Engineer: The target is a response regulator receiver protein from Marinomonas, possibly a single domain of it: MRSKPIAHVVEEFFQATTQKKSTINDVLKHYVEKYGENNSIELKKARHAIYLKIHRLVKSGVLVVASKSGKSTHYAKAKILEENKKQKNIPTTVVMSEKEMLFKRKAELEYELELCIAEAQGYEEMKSILPTQLNLLISKKSEAKKRAITLNGLLTSTQTILHALS

The starting design is an 86-residue minibinder: MTSAERGVRIAERLRREEPERYRRALEAAQRELREAGFEASIDELEPALLRAIRSSDGPYAEQRGRVDGFTPKLLAFLLRDAIESQ

What does the site look like?

Analyst: It is helical, with a hydrophobic stretch formed by target Leu113, Ile117, Ala120, Ala148 and Ile149. Lys141 and Lys145 supply positive charge, and Asn152 and Thr156 offer hydrogen bonds. The binder meets it with helix 4, helix 5 and the loop between them. Every structure here, and every gain, loss or tie, is a computational estimate rather than a measurement. Each mutant is compared with the template, the best design so far.

Engineer: Tell me if D57E in the binder compromises binding.

Analyst: No, predicted binding is intact. Asp57, in a loop, only grazes target Ser142 and Lys146, and the longer Glu57 finds no lasting partner, so little seems to be at stake. The starting design remains the template.

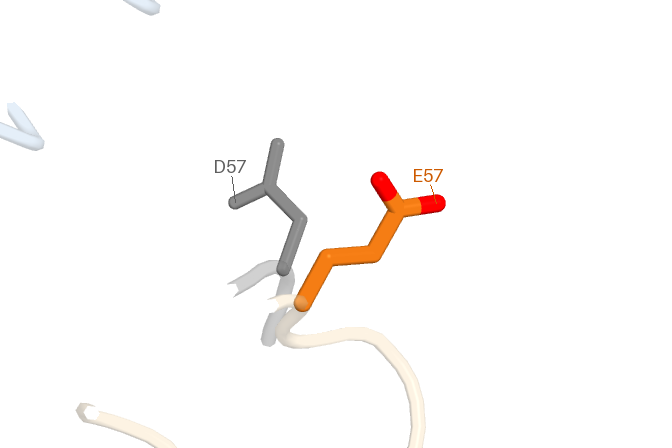
D57E, with the old binder laid onto the new pose, the old side chain gray and the new orange; target residues, blue in close-ups, are too distant to appear. Dashes in these pictures mark polar contacts in a single prediction; some don't hold up in repeat predictions, and the text doesn't count them.

Engineer: Does binding get worse or better with G69Q plus L74V?

Analyst: Worse, most likely. The backbone of loop residue Gly69 hydrogen-bonds to target Asn152 and Thr156, while Leu74 in helix 5 rests against Ala148 and Asn152. The mutant has no reliable pose. A shorter valine may fall short of that surface, but either substitution could be responsible.

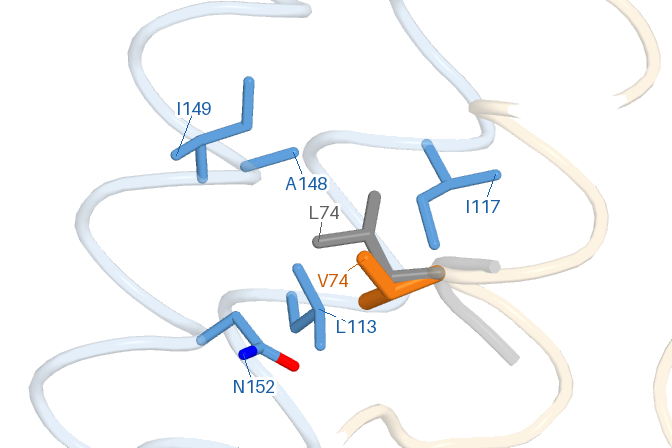
L74V, with target Leu113, Ile117, Ala148, Ile149 and Asn152.

Engineer: Does F70R with D81R represent an improvement?

Analyst: No, a large predicted regression. Loop residue Phe70 only brushes target Asn152, but Asp81 in helix 5 forms salt bridges with Lys141 and Lys145. The new contacts are uncertain, though an arginine facing those lysines would plausibly turn attraction into repulsion.

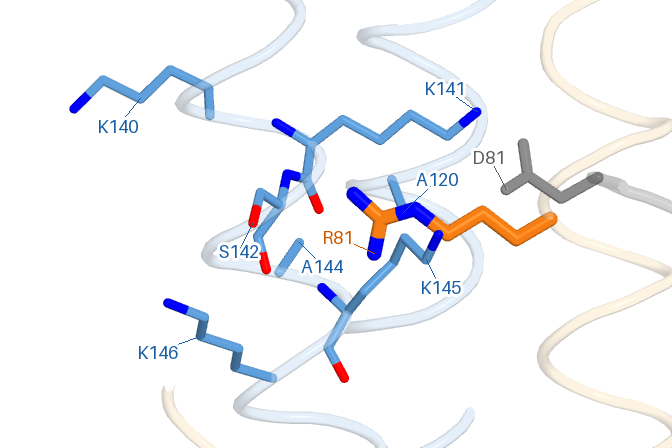
D81R laid onto the earlier design's pose, with target residues including Lys141 and Lys145.

Engineer: Tell me if T71N with D81E compromises binding.

Analyst: It doesn't; it greatly strengthens predicted binding, and this mutant becomes the template. In the loop, Asn71 keeps threonine's contact with target Leu113 and its backbone hydrogen bond to Asn152. Glu81 keeps the salt bridges, adds packing against target Lys145, and no longer sits close to the negative Glu124. Binder Tyr60 loses a hydrogen bond to target Thr150. The longer acid may place its charge better, but neither substitution is tested alone.

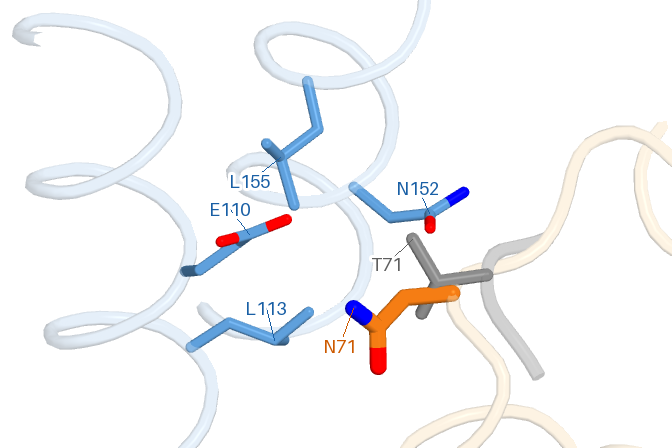
T71N, with target Glu110, Leu113, Asn152 and Leu155.

Engineer: Can you tell me whether binding gets worse or better with F70E and E81R?

Analyst: Much worse, most likely. Phe70 has only a glancing contact with target Asn152, whereas Glu81 pairs with Lys141 and Lys145. No dependable pose emerges. Charge reversal beside the lysines is again a reasonable suspect, though again position 70 changes too.

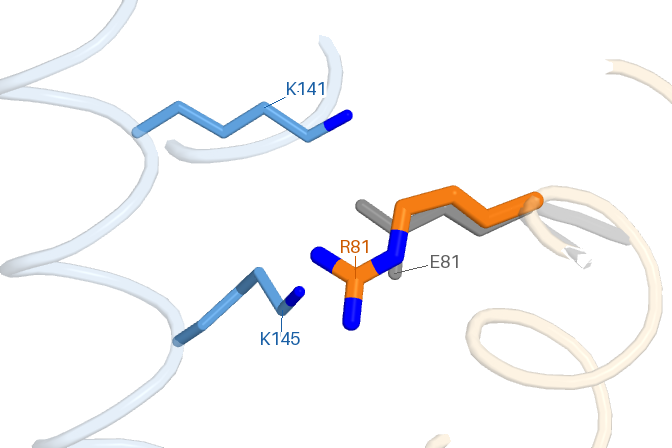
E81R laid onto the earlier design's pose, with target Lys141 and Lys145.

Engineer: Is L78E with E81D an improvement?

Analyst: No; predicted binding is neither better nor worse. Leu78 in helix 5 hardly reaches target Lys145, and Glu78 forms a salt bridge with it. Asp81 still pairs with the lysines, but loses its packing and sits near target Glu124 again. The gain and loss may cancel. The template keeps Leu78 and Glu81.

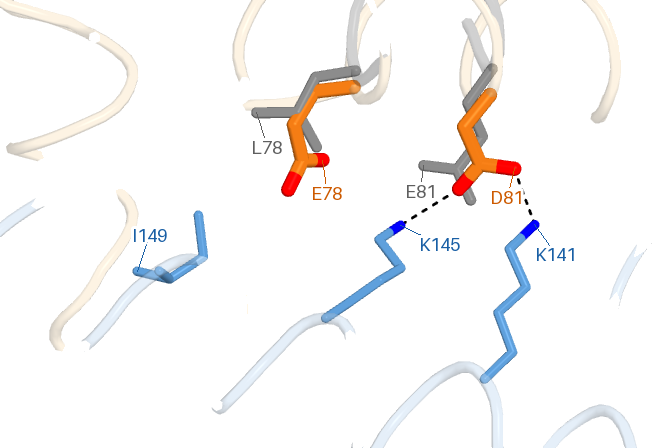
E81D and L78E, with target Lys141, Lys145 and Ile149.

Engineer: Tell me if L74T with E81H compromises binding.

Analyst: Yes, predicted binding is severely compromised. In this template, Leu74 nestles among target Leu113, Ile117, Ala148, Ile149 and Asn152. Threonine is smaller and more polar, and histidine lacks the negative charge that Glu81 offers the lysines. The mutant cannot be placed reliably, so both explanations are inferences.

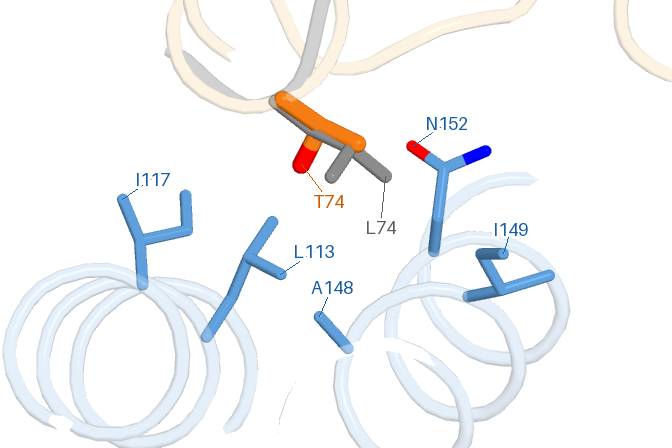
L74T laid onto the earlier design's pose, with target Leu113, Ile117, Ala148, Ile149 and Asn152.

Engineer: Is binding worse or better with R9E and N71L?

Analyst: Far worse, most likely. Arg9 in helix 1 has no stable contact with the target, while Asn71 touches target Leu113 and hydrogen-bonds to Asn152 through its backbone. With no trustworthy new pose, the cause is open. Leucine might alter the loop's shape, or the charge reversal might disturb the binder's own fold.

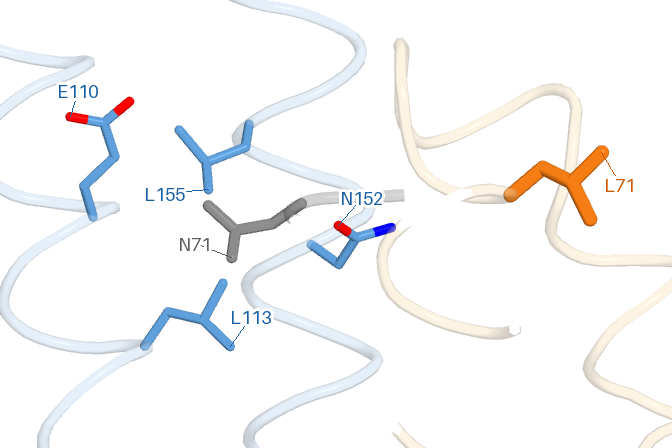
N71L laid onto the earlier design's pose, with target Glu110, Leu113, Asn152 and Leu155.

Engineer: Does A25G with F70M represent an improvement?

Analyst: No; modelled binding is about the same. Position 25 in helix 2 makes no steady target contact as either residue, and Met70 skims target Asn152 as phenylalanine does. Binder Gly69 loses its backbone hydrogen bond to target Thr156, with no evident net cost. Neither substitution is carried forward.

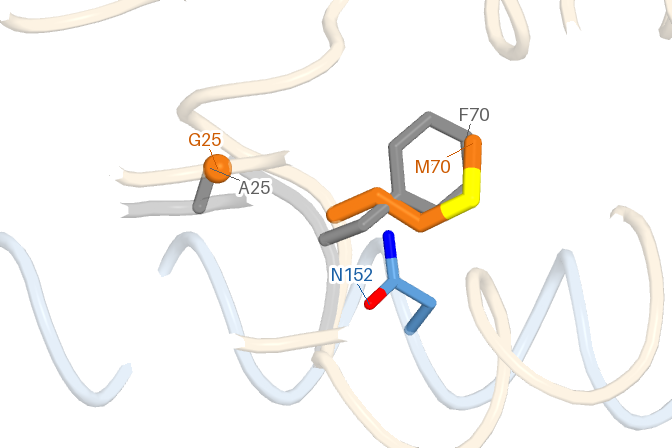
F70M and A25G, with target Asn152.

Engineer: Tell me if S56L compromises binding.

Analyst: No, binding is expected to stay level. Loop residue Ser56 has no regular partner on the target, while Leu56 lies against target Ile149. Binder Arg64 also ceases to sit near the like charge of target Lys145. Both changes look helpful, so the contacts don't explain the tie. The template is unchanged.

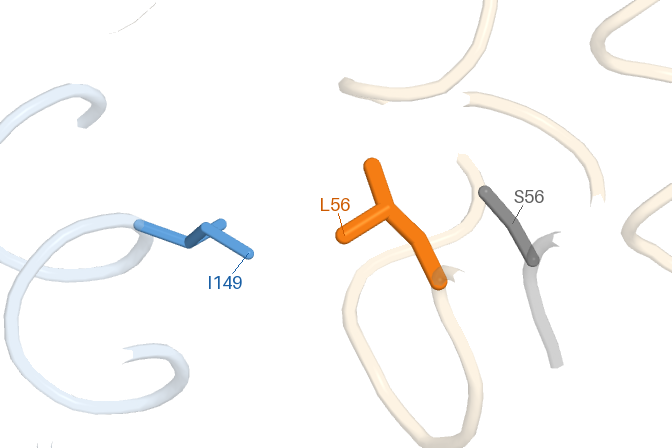
S56L, with target Ile149.

Engineer: Does binding get worse or better with G69N and E81W?

Analyst: Much worse, most likely. The template's Gly69 makes a backbone hydrogen bond to target Thr156, and its Glu81 bridges the lysines. The mutant's placement is uncertain, but bulky, neutral tryptophan cannot form those salt bridges. Asn69 may contribute as well.

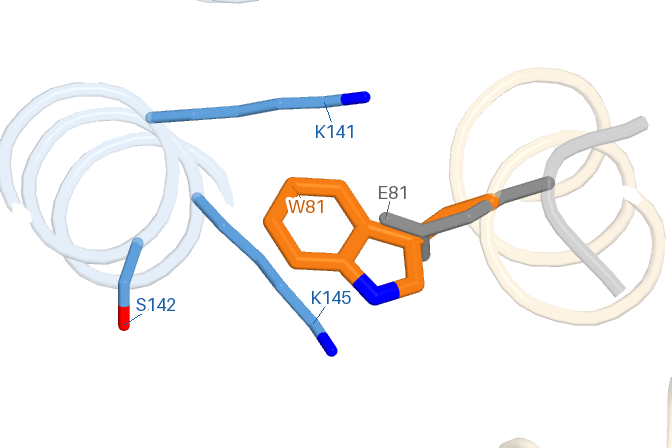
E81W, with target Lys141, Ser142 and Lys145.

Engineer: Is F77E with E81Q an improvement?

Analyst: No, a steep predicted regression. Phe77 in helix 5 covers target Ile117, Ala120 and Lys145. Glutamate would put a charge on a largely nonpolar patch, while Gln81 keeps glutamate's length without its charge. Either could hurt, and there is no convincing pose to tell them apart.

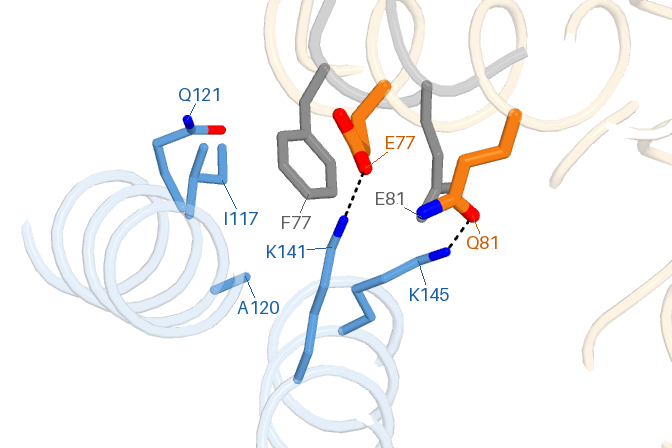
F77E and E81Q, with target Ile117, Ala120, Gln121, Lys141 and Lys145.

Engineer: Tell me if F70D with N71E compromises binding.

Analyst: Yes, badly, in the prediction. Phe70 lightly touches target Asn152, and Asn71 contacts both Leu113 and Asn152. The mutant has no clear binding mode even though Glu81 is retained. Adjacent acids might distort the loop or be repelled by nearby target Glu110.

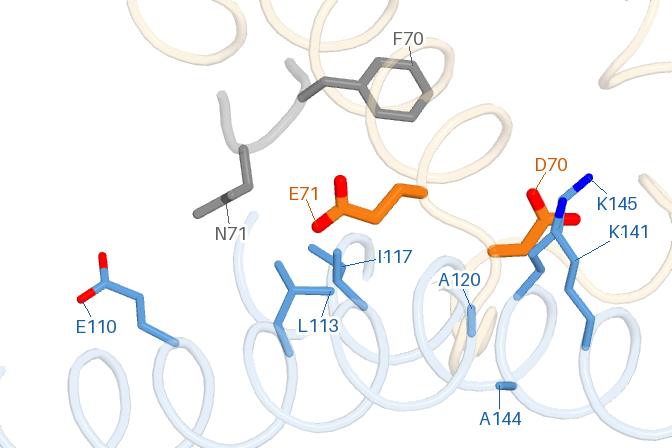
N71E and F70D laid onto the earlier design's pose, with target residues including Glu110, Leu113 and Ile117.

Engineer: Can you tell me whether F70R with E81N makes binding worse or better?

Analyst: Far worse, most likely. Asparagine is shorter than glutamate and neutral, so it cannot keep the salt bridges to target Lys141 and Lys145. Phe70 offers only a faint contact with target Asn152, but might support the binder's loop in a way arginine cannot. The new contacts are unresolved.

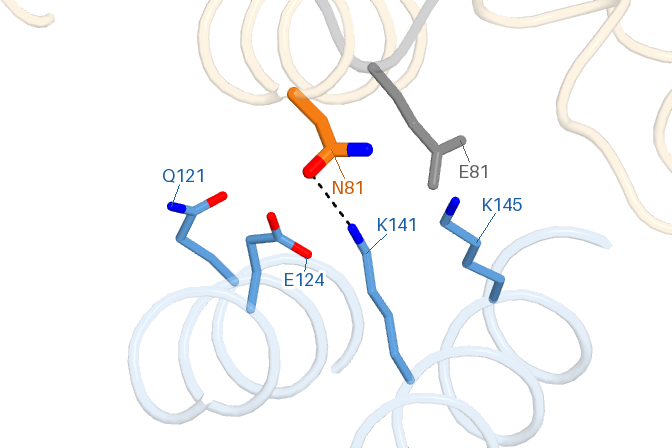
E81N, with target Gln121, Glu124, Lys141 and Lys145.

Engineer: Does R64S with G69L represent an improvement?

Analyst: Yes, a predicted improvement, and it becomes the template. Arg64 in helix 4 holds a positive charge near target Lys145, whereas Ser64 makes no persistent contact. Leu69 keeps the backbone hydrogen bond to target Thr156, regains the one to Asn152, and lays its side chain against Thr156. Less repulsion and more packing could both help.

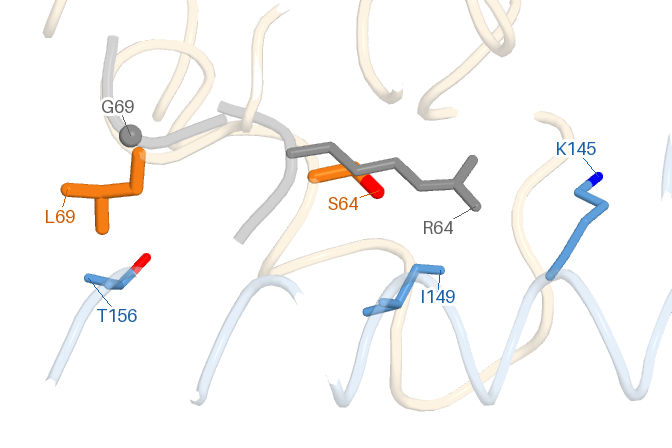
G69L and R64S, with target Lys145, Ile149 and Thr156.

Engineer: Tell me if S64V with F70M compromises binding.

Analyst: It doesn't; it strengthens computed binding, and both substitutions join the template. Unlike serine, Val64 just reaches target Ile149, and binder Gln63 now packs there too. Met70, like phenylalanine, only grazes target Asn152. Better coverage of Ile149 is a plausible reason, though the effects of the two substitutions aren't separated.

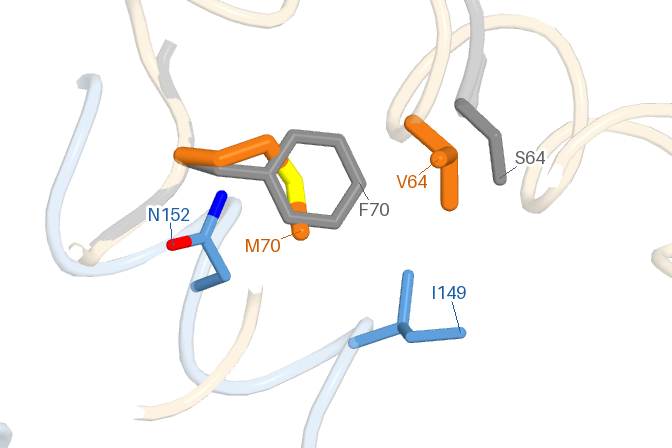
F70M and S64V, with target Ile149 and Asn152.

Engineer: On this template, does binding get worse or better with S56L?

Analyst: Better, most likely, and it is carried forward. Where serine has no steady contact, Leu56 meets target Ile149, and binder Val64 now settles against that residue too. The same substitution is neutral on the template with Arg64, which suggests that leucine pays off as part of a hydrophobic cluster, although the templates also differ at 69 and 70.

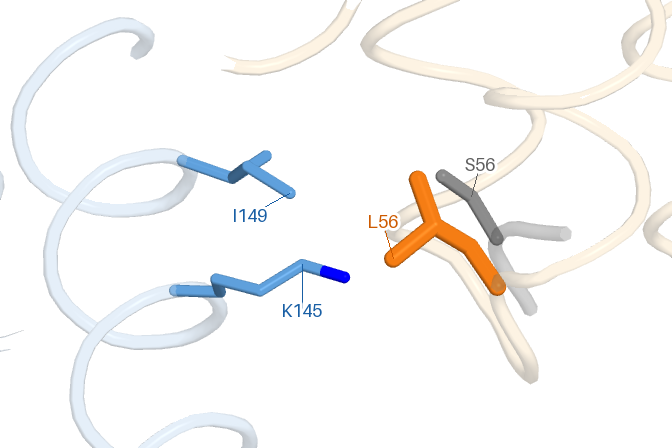
S56L, with target Lys145 and Ile149.

Engineer: Is F77V an improvement?

Analyst: No, a predicted regression. Phe77 spans target Ile117, Ala120, Gln121 and Lys145, while valine scarcely reaches Ile117. Binder Leu74 also loses contact with target Leu113, and a new salt bridge from binder Lys73 to target Glu114 apparently doesn't compensate. The position seems to need size as well as hydrophobicity, and the template keeps Phe77.

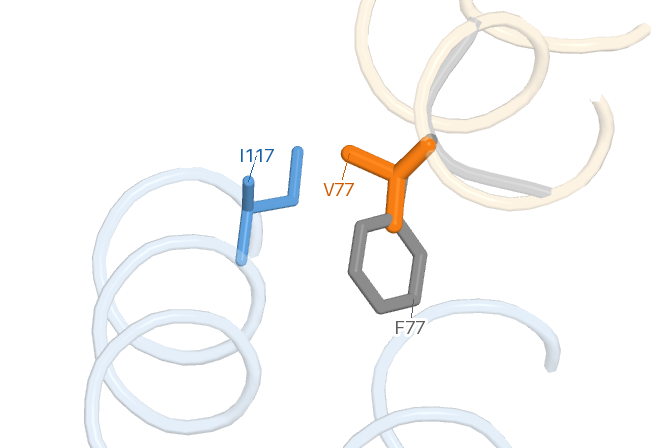
F77V, with the old binder laid onto the new pose and target Ile117 drawn.

Engineer: Which design ranks best overall?

Analyst: The one carrying S56L, R64V, G69L, F70M, T71N and D81E, which is predicted to bind far better than the start: MTSAERGVRIAERLRREEPERYRRALEAAQRELREAGFEASIDELEPALLRAIRSLDGPYAEQVGRVDLMNPKLLAFLLREAIESQ

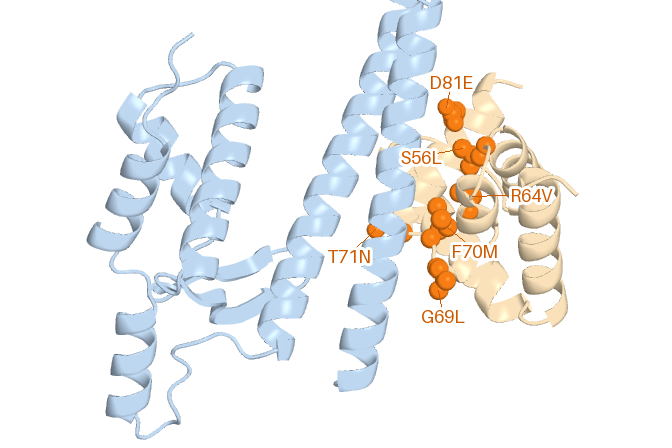
The whole final complex, with the target pale blue, the binder pale orange and side chains that differ from the start as orange spheres.

Engineer: What does this target want from a binder?

Analyst: The predictions favor large hydrophobic side chains on helix 5: Leu74 among target Leu113, Ile117, Ala148 and Ile149, and Phe77 over Ile117 and Ala120. They also favor an acid at binder position 81, glutamate in the best design, facing target Lys141 and Lys145.

Around target Ile149, they favor a nonpolar cluster, with binder Leu56 and Val64 joining Tyr60 and Gln63. In the binder's loop, Leu69 and Asn71 combine packing with backbone hydrogen bonds, both to target Asn152 and Leu69 also to Thr156. Position 70 accepts phenylalanine or methionine.

The predictions argue against shrinking binder Phe77. They also disfavor a smaller or polar residue at 74, a neutral or positive one at 81, a charge at 70, leucine or glutamate at 71, and perhaps a positive charge at 64, though those lessons rest on paired substitutions and are less certain.